# Shaping a nanobody against a Clostridium DUF3284 protein

Our starting design is a nanobody that lays its CDR3 loop between the strands and helices of a DUF3284 domain-containing protein from Clostridium.

Target sequence, possibly one domain of the protein: MKASASLNYKVEEVFKVFIKAAKRDFKDFDKEDPIGCKIVKKIYSGSRPMECTVEITDYEENAKYEITTTYGDVSCKSTYSFIQKSDGITLINFEEDQGTKGLFSSGTLWLQRIMAKKQFKIRFNGLIEELSNQLKTYTDNVKKSTKESEEIQDN

Starting nanobody: DVQLVESGGGLVQPGGSLRLSCAASGFTSNNYFMGWFRQAPGKEREFIGAIDWDTGDTYYAVSEKGRFTISRDNSKNTLYLQMNSLRPEDTAVYYCAAIIFDPYSPFLIFRIYWGQGTLVTVSS

Predicted starting complex, target first:
């Protein structure tokens, strides 16, 4: 499944804010080589928690962030790409190769499609909304910090 | 545990109407869909439609467009299927289903609970 959104920010700003949020879960995040950083997360399905491993499997500064989430022998790859379209505009592409677990007959294929689309839409729209909010906060803080530095005459 | 109790099936003449009910209990969250399926003799179980119990959004398979309507009574935790202008080819066992999943999971992992089914026969 694929989705895209444009943000009215430079790719360096978008990526920096995105990674600041994404790395919060990775206490051992190595900015020099993020690939291979892992965490264990709990995801709830019904009444029981499921433990998943989340690993950074690809990373390119200002261009790409990829995680692979694994539960047992099932995995899901989530790939974010960042493209500068013009000065001050960044295109974010989200691609997810969703793993499935369970018995599916042809009679339930419609249900699979409905649920997959819902999960994908919720997660992508939530990401874009949160990222937009954080970008506004980041740019406001940079302007405030710059003004405070200019008002302080230190050497 | 999730329990589904269906009612409203029976014999009806062509052109008639029926309303099926499915009383549901035993859910631990609101993150589920409820839906209707049917299975005619010698055929695979066919999706009719579903409702997102959290949002109320409805989804239909389009093969019998406009004749079937899904609704709910949230206060009674009950799902309905209104069937109008019934035809002999609508004869089937009709199943209520509850589908539980995590909408925030990167995995499509779900559990389906089925009712025992209710027979609808459309015949003169």
């Amino acid at each position: 499944m694929k989705a895209s959104a444009s943000l009215n920010y430079k790719v360096e700003e978008v990526f920096k804010v995105f990674i600041k949020a994404a790395k919060r879960d990775f206490k051992d995040f190595d900015k020099e080589d993020p690939i291979g950083c892992k965490i264990v997360k709990k995801i709830y399905s019904g009444s029981r928690p499921m433990e998943c491993t989340v690993e950074i499997t690809d990373y390119e500064e200002n261009a790409k962030y990829e995680i692979t989430t694994t539960y047992g022998d099932v995995s899901c790859k989530s790939t974010y790409s960042f493209i500068q379209k013009s000065d001050g505009i960044t295109l974010i592409n989200f691609e997810e190769d969703q793993g499935t677990k369970g018995l599916f007959s042809s009679g339930t294929l419609w249900l699979q499609r409905i649920m997959a689309k819902k999960q994908f839409k919720i997660r992508f729209n939530g990401l874009i909304e949160e990222l937009s909010n954080q970008l506004k906060t980041y740019t406001d803080n940079v302007k405030k910090s710059t003004k405070e530095s200019e008002e302080i005459q230190d050497n | 545990d999730v329990q589904l109790v269906e009612s409203g099936g029976g014999l009806v003449q062509p052109g008639g109407s029926l309303r099926l009910s499915c009383a549901a209990s035993g859910f631990t969250s609101n993150n589920y869909f409820m839906g209707w399926f049917r299975q005619a003799p010698g055929k695979e179980r066919e999706f009719i439609g579903a409702i997102d119990w959290d949002t109320g959004d409805t989804y239909y398979a389009v093969s019998e467009k406009g004749r079937f309507t899904i609704s709910r009574d949230n206060s009674k935790n009950t799902l309905y299927l209104q069937m109008n202008s019934l035809r002999p080819e609508d004869t089937a066992v009709y199943y209520c289903a509850a589908i539980i999943f995590d909408p925030y999971s990167p995995f499509l992992i779900f559990r389906i609970y089925w009712g025992q089914g209710t027979l609808v026969t459309v015949s003169s």

Numbering runs sequentially along each chain, without an antibody scheme. Binder P106 and F107 rest on the strands around target T69 and C76. Binder F33, F47 and Y59 cover the helical stretch from target W110 to K118, and binder D52 forms a salt bridge with that lysine.

All structures and binding effects here are computed rather than measured.

## L108P and I109L

Would L108P with I109L make the binder better? Probably, yes, and by a large predicted margin.

Proline cannot donate a backbone hydrogen bond, and position 108 loses its bond to target G99, but it keeps its helix contacts and adds target F104. L109 still touches target M50 and now reaches S45. Broader packing may outweigh the lost bond. Both substitutions are carried forward as the running best.

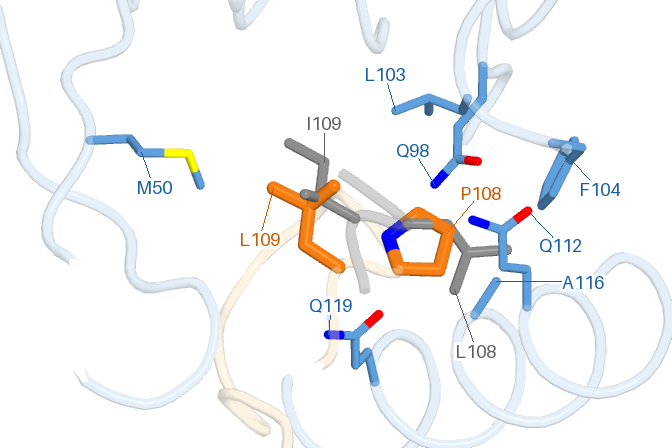
L108P and I109L near target M50, F104 and Q112, with old side chains gray, new ones orange and target residues blue. Each close-up shows one of several predicted models, with close polar atoms joined by dashes; only those that persist from model to model count as bonds in the text.

## T55D, I100E and R111K

Do T55D, I100E and R111K weaken the interaction? No, it is predicted to tighten.

Where T55 only grazes target K118, D55 forms a salt bridge, a plausible source of the gain, though it is not tested alone. E100 settles against target G46, while K111 remains peripheral. All three join the running best.

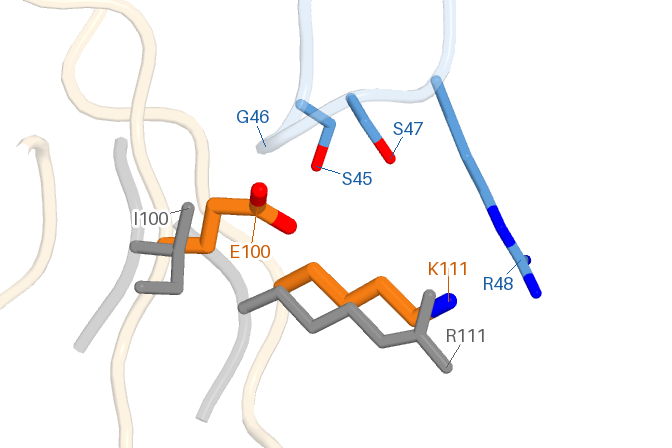
I100E and R111K beside target S45, G46, S47 and R48.

## D54M, D55E and E100T

In which direction do D54M, D55E and E100T push predicted binding? Sharply downward.

Positions 54 and 55 both lose salt bridges to target K118, and T100 leaves target G46. Glutamate keeps the charge yet misses the bridge, suggesting that length matters too. The running best stands.

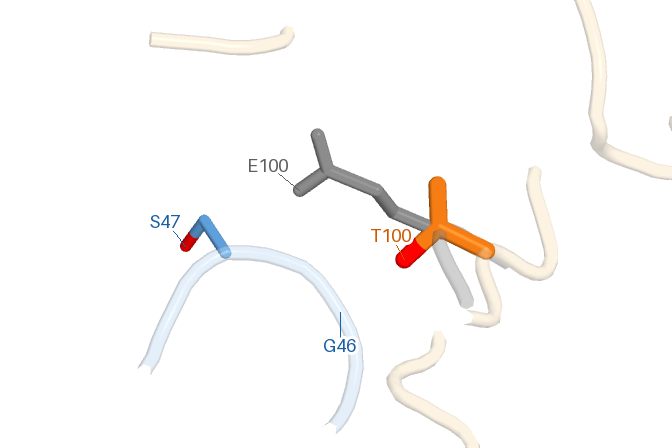
E100T beside target G46 and S47.

## Y104G, L109F and I112Y

Should the variant with Y104G, L109F and I112Y bind worse than the running best? No, it is expected to bind better.

G104 gives up packing against target I122 for a backbone hydrogen bond to K41, perhaps helped by glycine's flexibility. F109 sits among target I43, M50, Y71 and L103, a hydrophobic setting suited to its ring, and its backbone bonds to S45. Y112 only brushes the target. This becomes the running best.

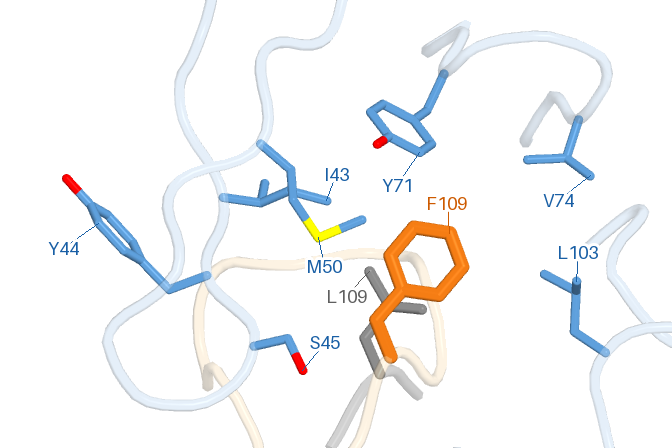
L109F among target I43, S45, M50, Y71 and L103.

## F109I, F110P and K111R

With F109I, F110P and K111R, does the nanobody bind less or more avidly? Less avidly, the prediction says.

The pose shifts. I109 keeps target I43 but trades its other partners for C52 and T69. P110 loses target Q112 and M115, and R111 leaves target G46. Removing two aromatic rings probably leaves this surface less well filled. None is kept.

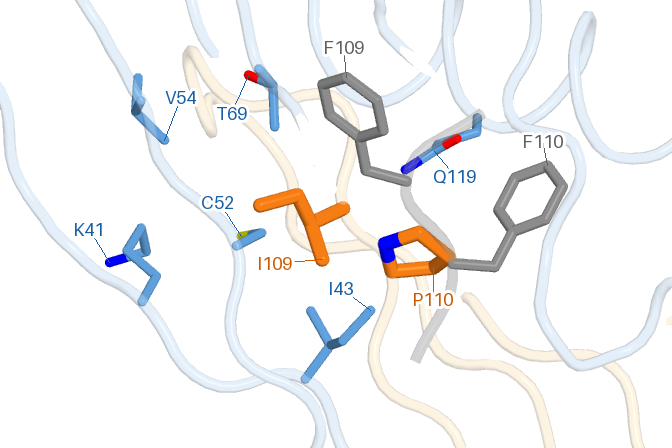
F109I and F110P near target I43, C52, T69 and Q119, with the old binder laid onto the new pose.

## D55I and D102P

Would D55I and D102P improve the binder? Probably not; it looks far worse in the prediction.

Isoleucine cannot form a salt bridge to target K118. P102 loses the aspartate's hydrogen bonds to target Y44 and Q119, and the pose shifts. These polar links may hold the loops in register. We keep the running best.

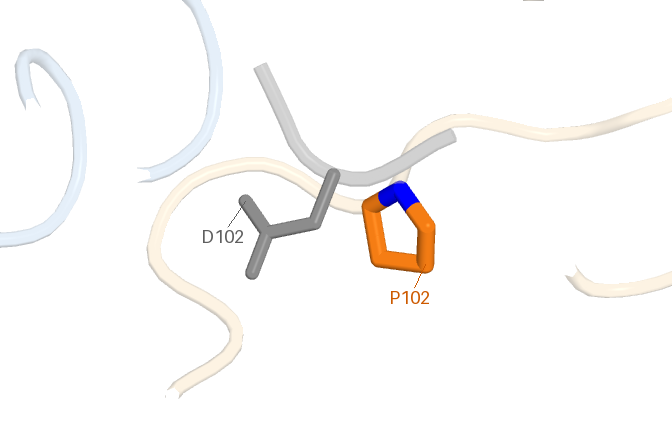
D102P, with the old binder laid onto the new pose.

## F33Y and E100Y

Do F33Y and E100Y weaken the interaction? Yes, the predicted loss is large.

In the running best, F33 lies against target L111, I114 and M115, while E100 skims target G46. A hydroxyl might be unwelcome on that hydrophobic helix face, but the variant cannot be placed reliably, so this remains a guess. Neither is kept.

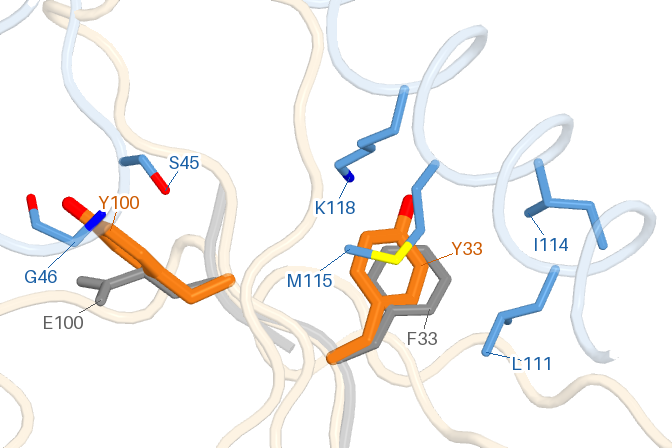
F33Y and E100Y laid onto the earlier pose, near target G46, L111, I114 and M115.

## P103A, G104L and F109E

Which way do P103A, G104L and F109E move binding? Steeply downward, as modelled.

Beforehand, P103 touches target I122, G104 bonds to target K41, and F109 occupies the patch around target M50. Burying a charge there would probably be costly, though no dependable pose emerges to show the new contacts. The variant is dropped.

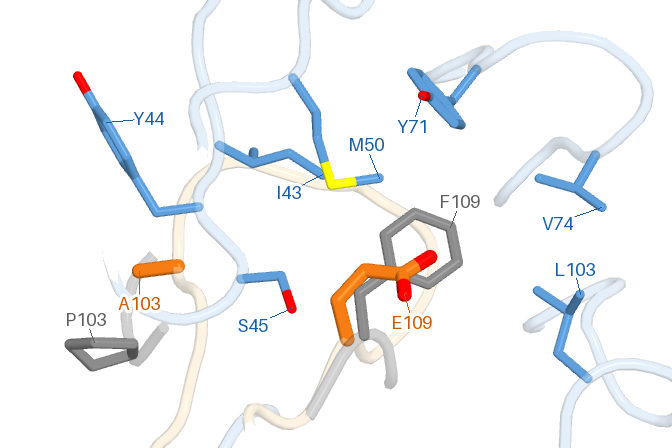
F109E and P103A laid onto the earlier pose, with target I43, M50, Y71 and L103.

## I99P, G104N and F109P

As we decide what to keep, should we expect I99P, G104N and F109P to bind worse? Yes, worse than the running best, which stays.

P99 holds target M115 and adds L111, but N104 loses the bond to target K41. P109 leaves its hydrophobic patch for target M115. New hydrogen bonds to target G46 and S47 apparently do not compensate.

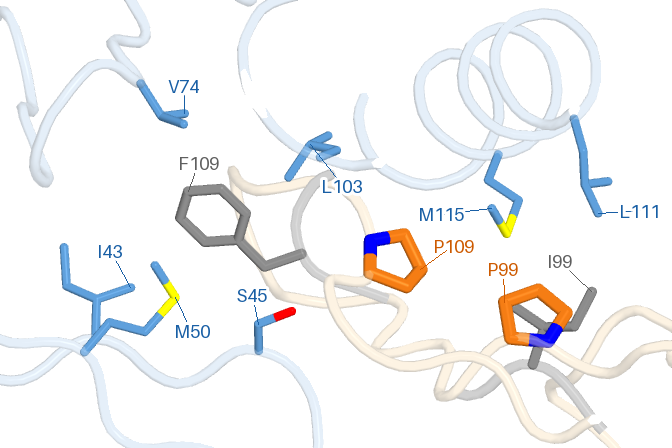
F109P and I99P with target I43, M50, L111 and M115.

## D54T, S105Y and F107W

Can you tell whether D54T, S105Y and F107W make binding less or more avid? Far less, by prediction.

T54 loses the salt bridge to target K118, and Y105 gives up packing against target I43. In a shifted pose, W107 leaves the strands for target Q112, M115 and A116, possibly because it is too bulky for the phenylalanine's site. None is retained.

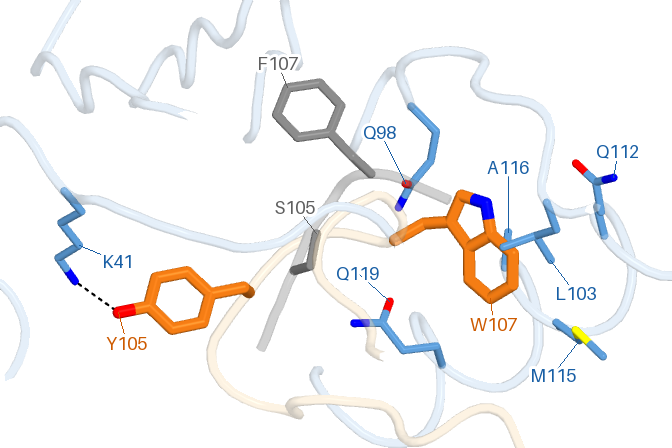
F107W and S105Y with target Q112, M115, A116 and Q119.

## D55T, D57K and G104Y

Would D55T, D57K and G104Y make a better binder? Probably not; predicted binding is much worse.

Restoring the starting residues at 55 and 104 removes a salt bridge to target K118 and the hydrogen bond to K41. Position 57 makes no stable contact before or after, so contacts cannot tell us its role. The running best is unchanged.

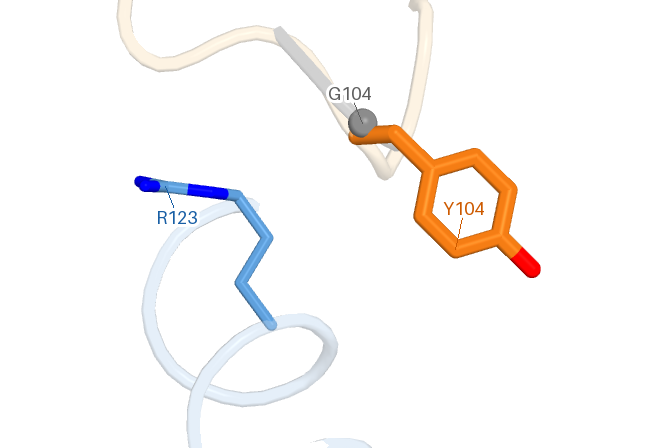
G104Y beside target R123.

## F101W, F107M and P108F

Do F101W, F107M and P108F loosen the interaction? Yes, it is computed to weaken greatly.

Beforehand, F101 lies along the target helix from M115 to I122, F107 nestles against the strands, and P108 meets target T100 and F104. Reshaping all three may spoil the loop's fit, but the variant's placement is too uncertain to say. We set it aside.

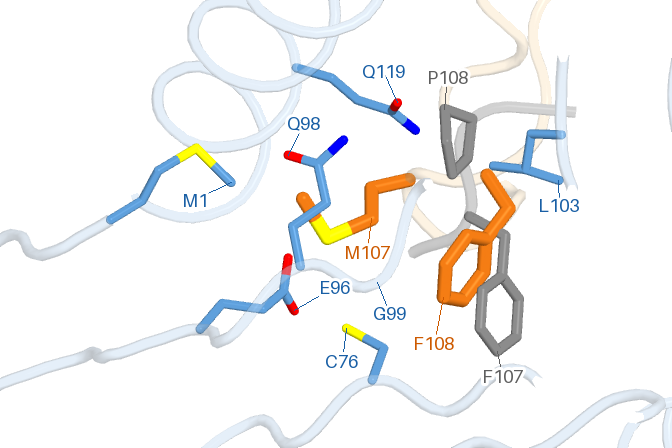
F107M and P108F with target C76, Q98, L103 and Q119.

## D52Y, Y59I and Y112N

Where do D52Y, Y59I and Y112N send predicted binding? Far downward.

The nanobody adopts a different pose. Y52 touches target K118 without a salt bridge, and I59 loses target W110 and I114. N112 gains a backbone hydrogen bond to target G46, seemingly too little in return. The running best holds.

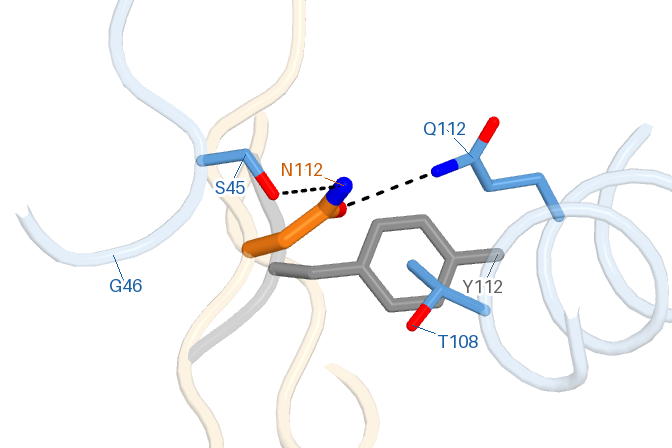
Y112N near target S45, G46, T108 and Q112, with the old binder laid onto the new pose.

## G56D, F109P and K111P

Should G56D, F109P and K111P leave binding worse than in the running best? Yes, it is expected to be far worse.

Neither residue at 56 engages the target steadily. P109 again exchanges the patch around target M50 for the helix, and P111 loses target G46. Two added prolines may also distort CDR3. These are not carried forward.

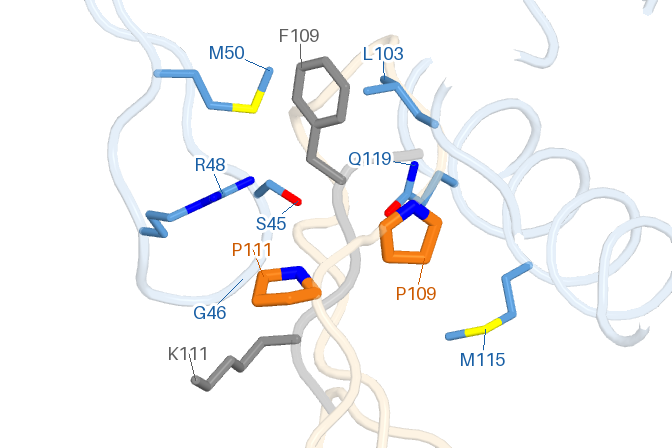
F109P and K111P with target S45, G46, M50 and M115.

## F33I, E100L and D102F

Does the variant with F33I, E100L and D102F bind less or more avidly? Much less avidly, in the prediction.

It removes the ring facing target L111, I114 and M115, the acid near G46, and the aspartate bonded to the backbone of target Y44. With no trustworthy pose, we cannot apportion the loss. The running best remains.

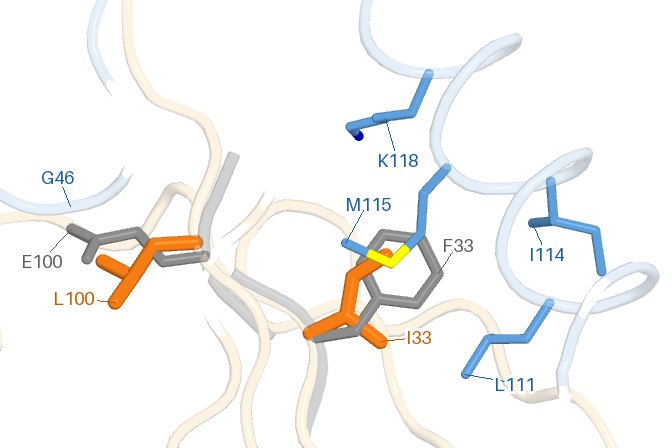
F33I and E100L laid onto the earlier pose, near target G46, L111, I114 and M115.

## What this target wants

The overall best comes from the fourth trial and carries T55D, I100E, Y104G, L108P, I109F, R111K and I112Y. It is predicted to bind far better than the start, with a confidently modelled interface.

Final nanobody: DVQLVESGGGLVQPGGSLRLSCAASGFTSNNYFMGWFRQAPGKEREFIGAIDWDDGDTYYAVSEKGRFTISRDNSKNTLYLQMNSLRPEDTAVYYCAAIEFDPGSPFPFFKYYWGQGTLVTVSS

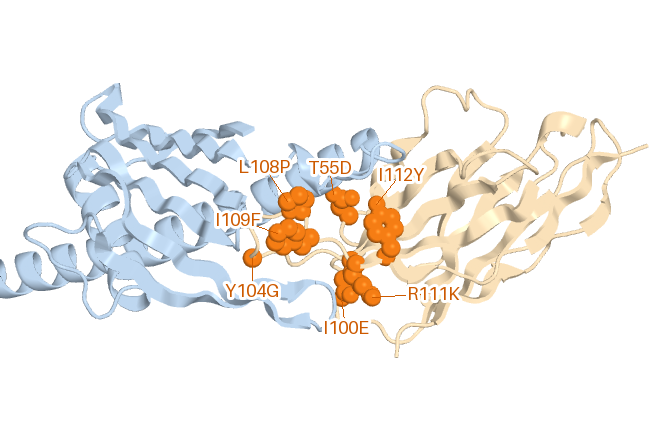
The final complex, with the target pale blue, the binder pale orange and side chains that differ from the start as orange spheres.

Because every trial combines substitutions, lessons about single positions are inferences. The predictions favor phenylalanines at binder 107 and 109, the first against the strands around target T69 and C76, the second among target I43, M50, Y71 and L103. They favor aromatic cover of the target's helical surface by binder F33, F47, Y59, F101 and F110.

Around that core, they favor aspartates at binder 52, 54 and 55 surrounding target K118, and a CDR3 with hydrogen-bonding D102, small G104 and rigid P108. They disfavor combinations that strip those aspartates, enlarge position 104, replace F33 or F107, or put a charge or proline at 109.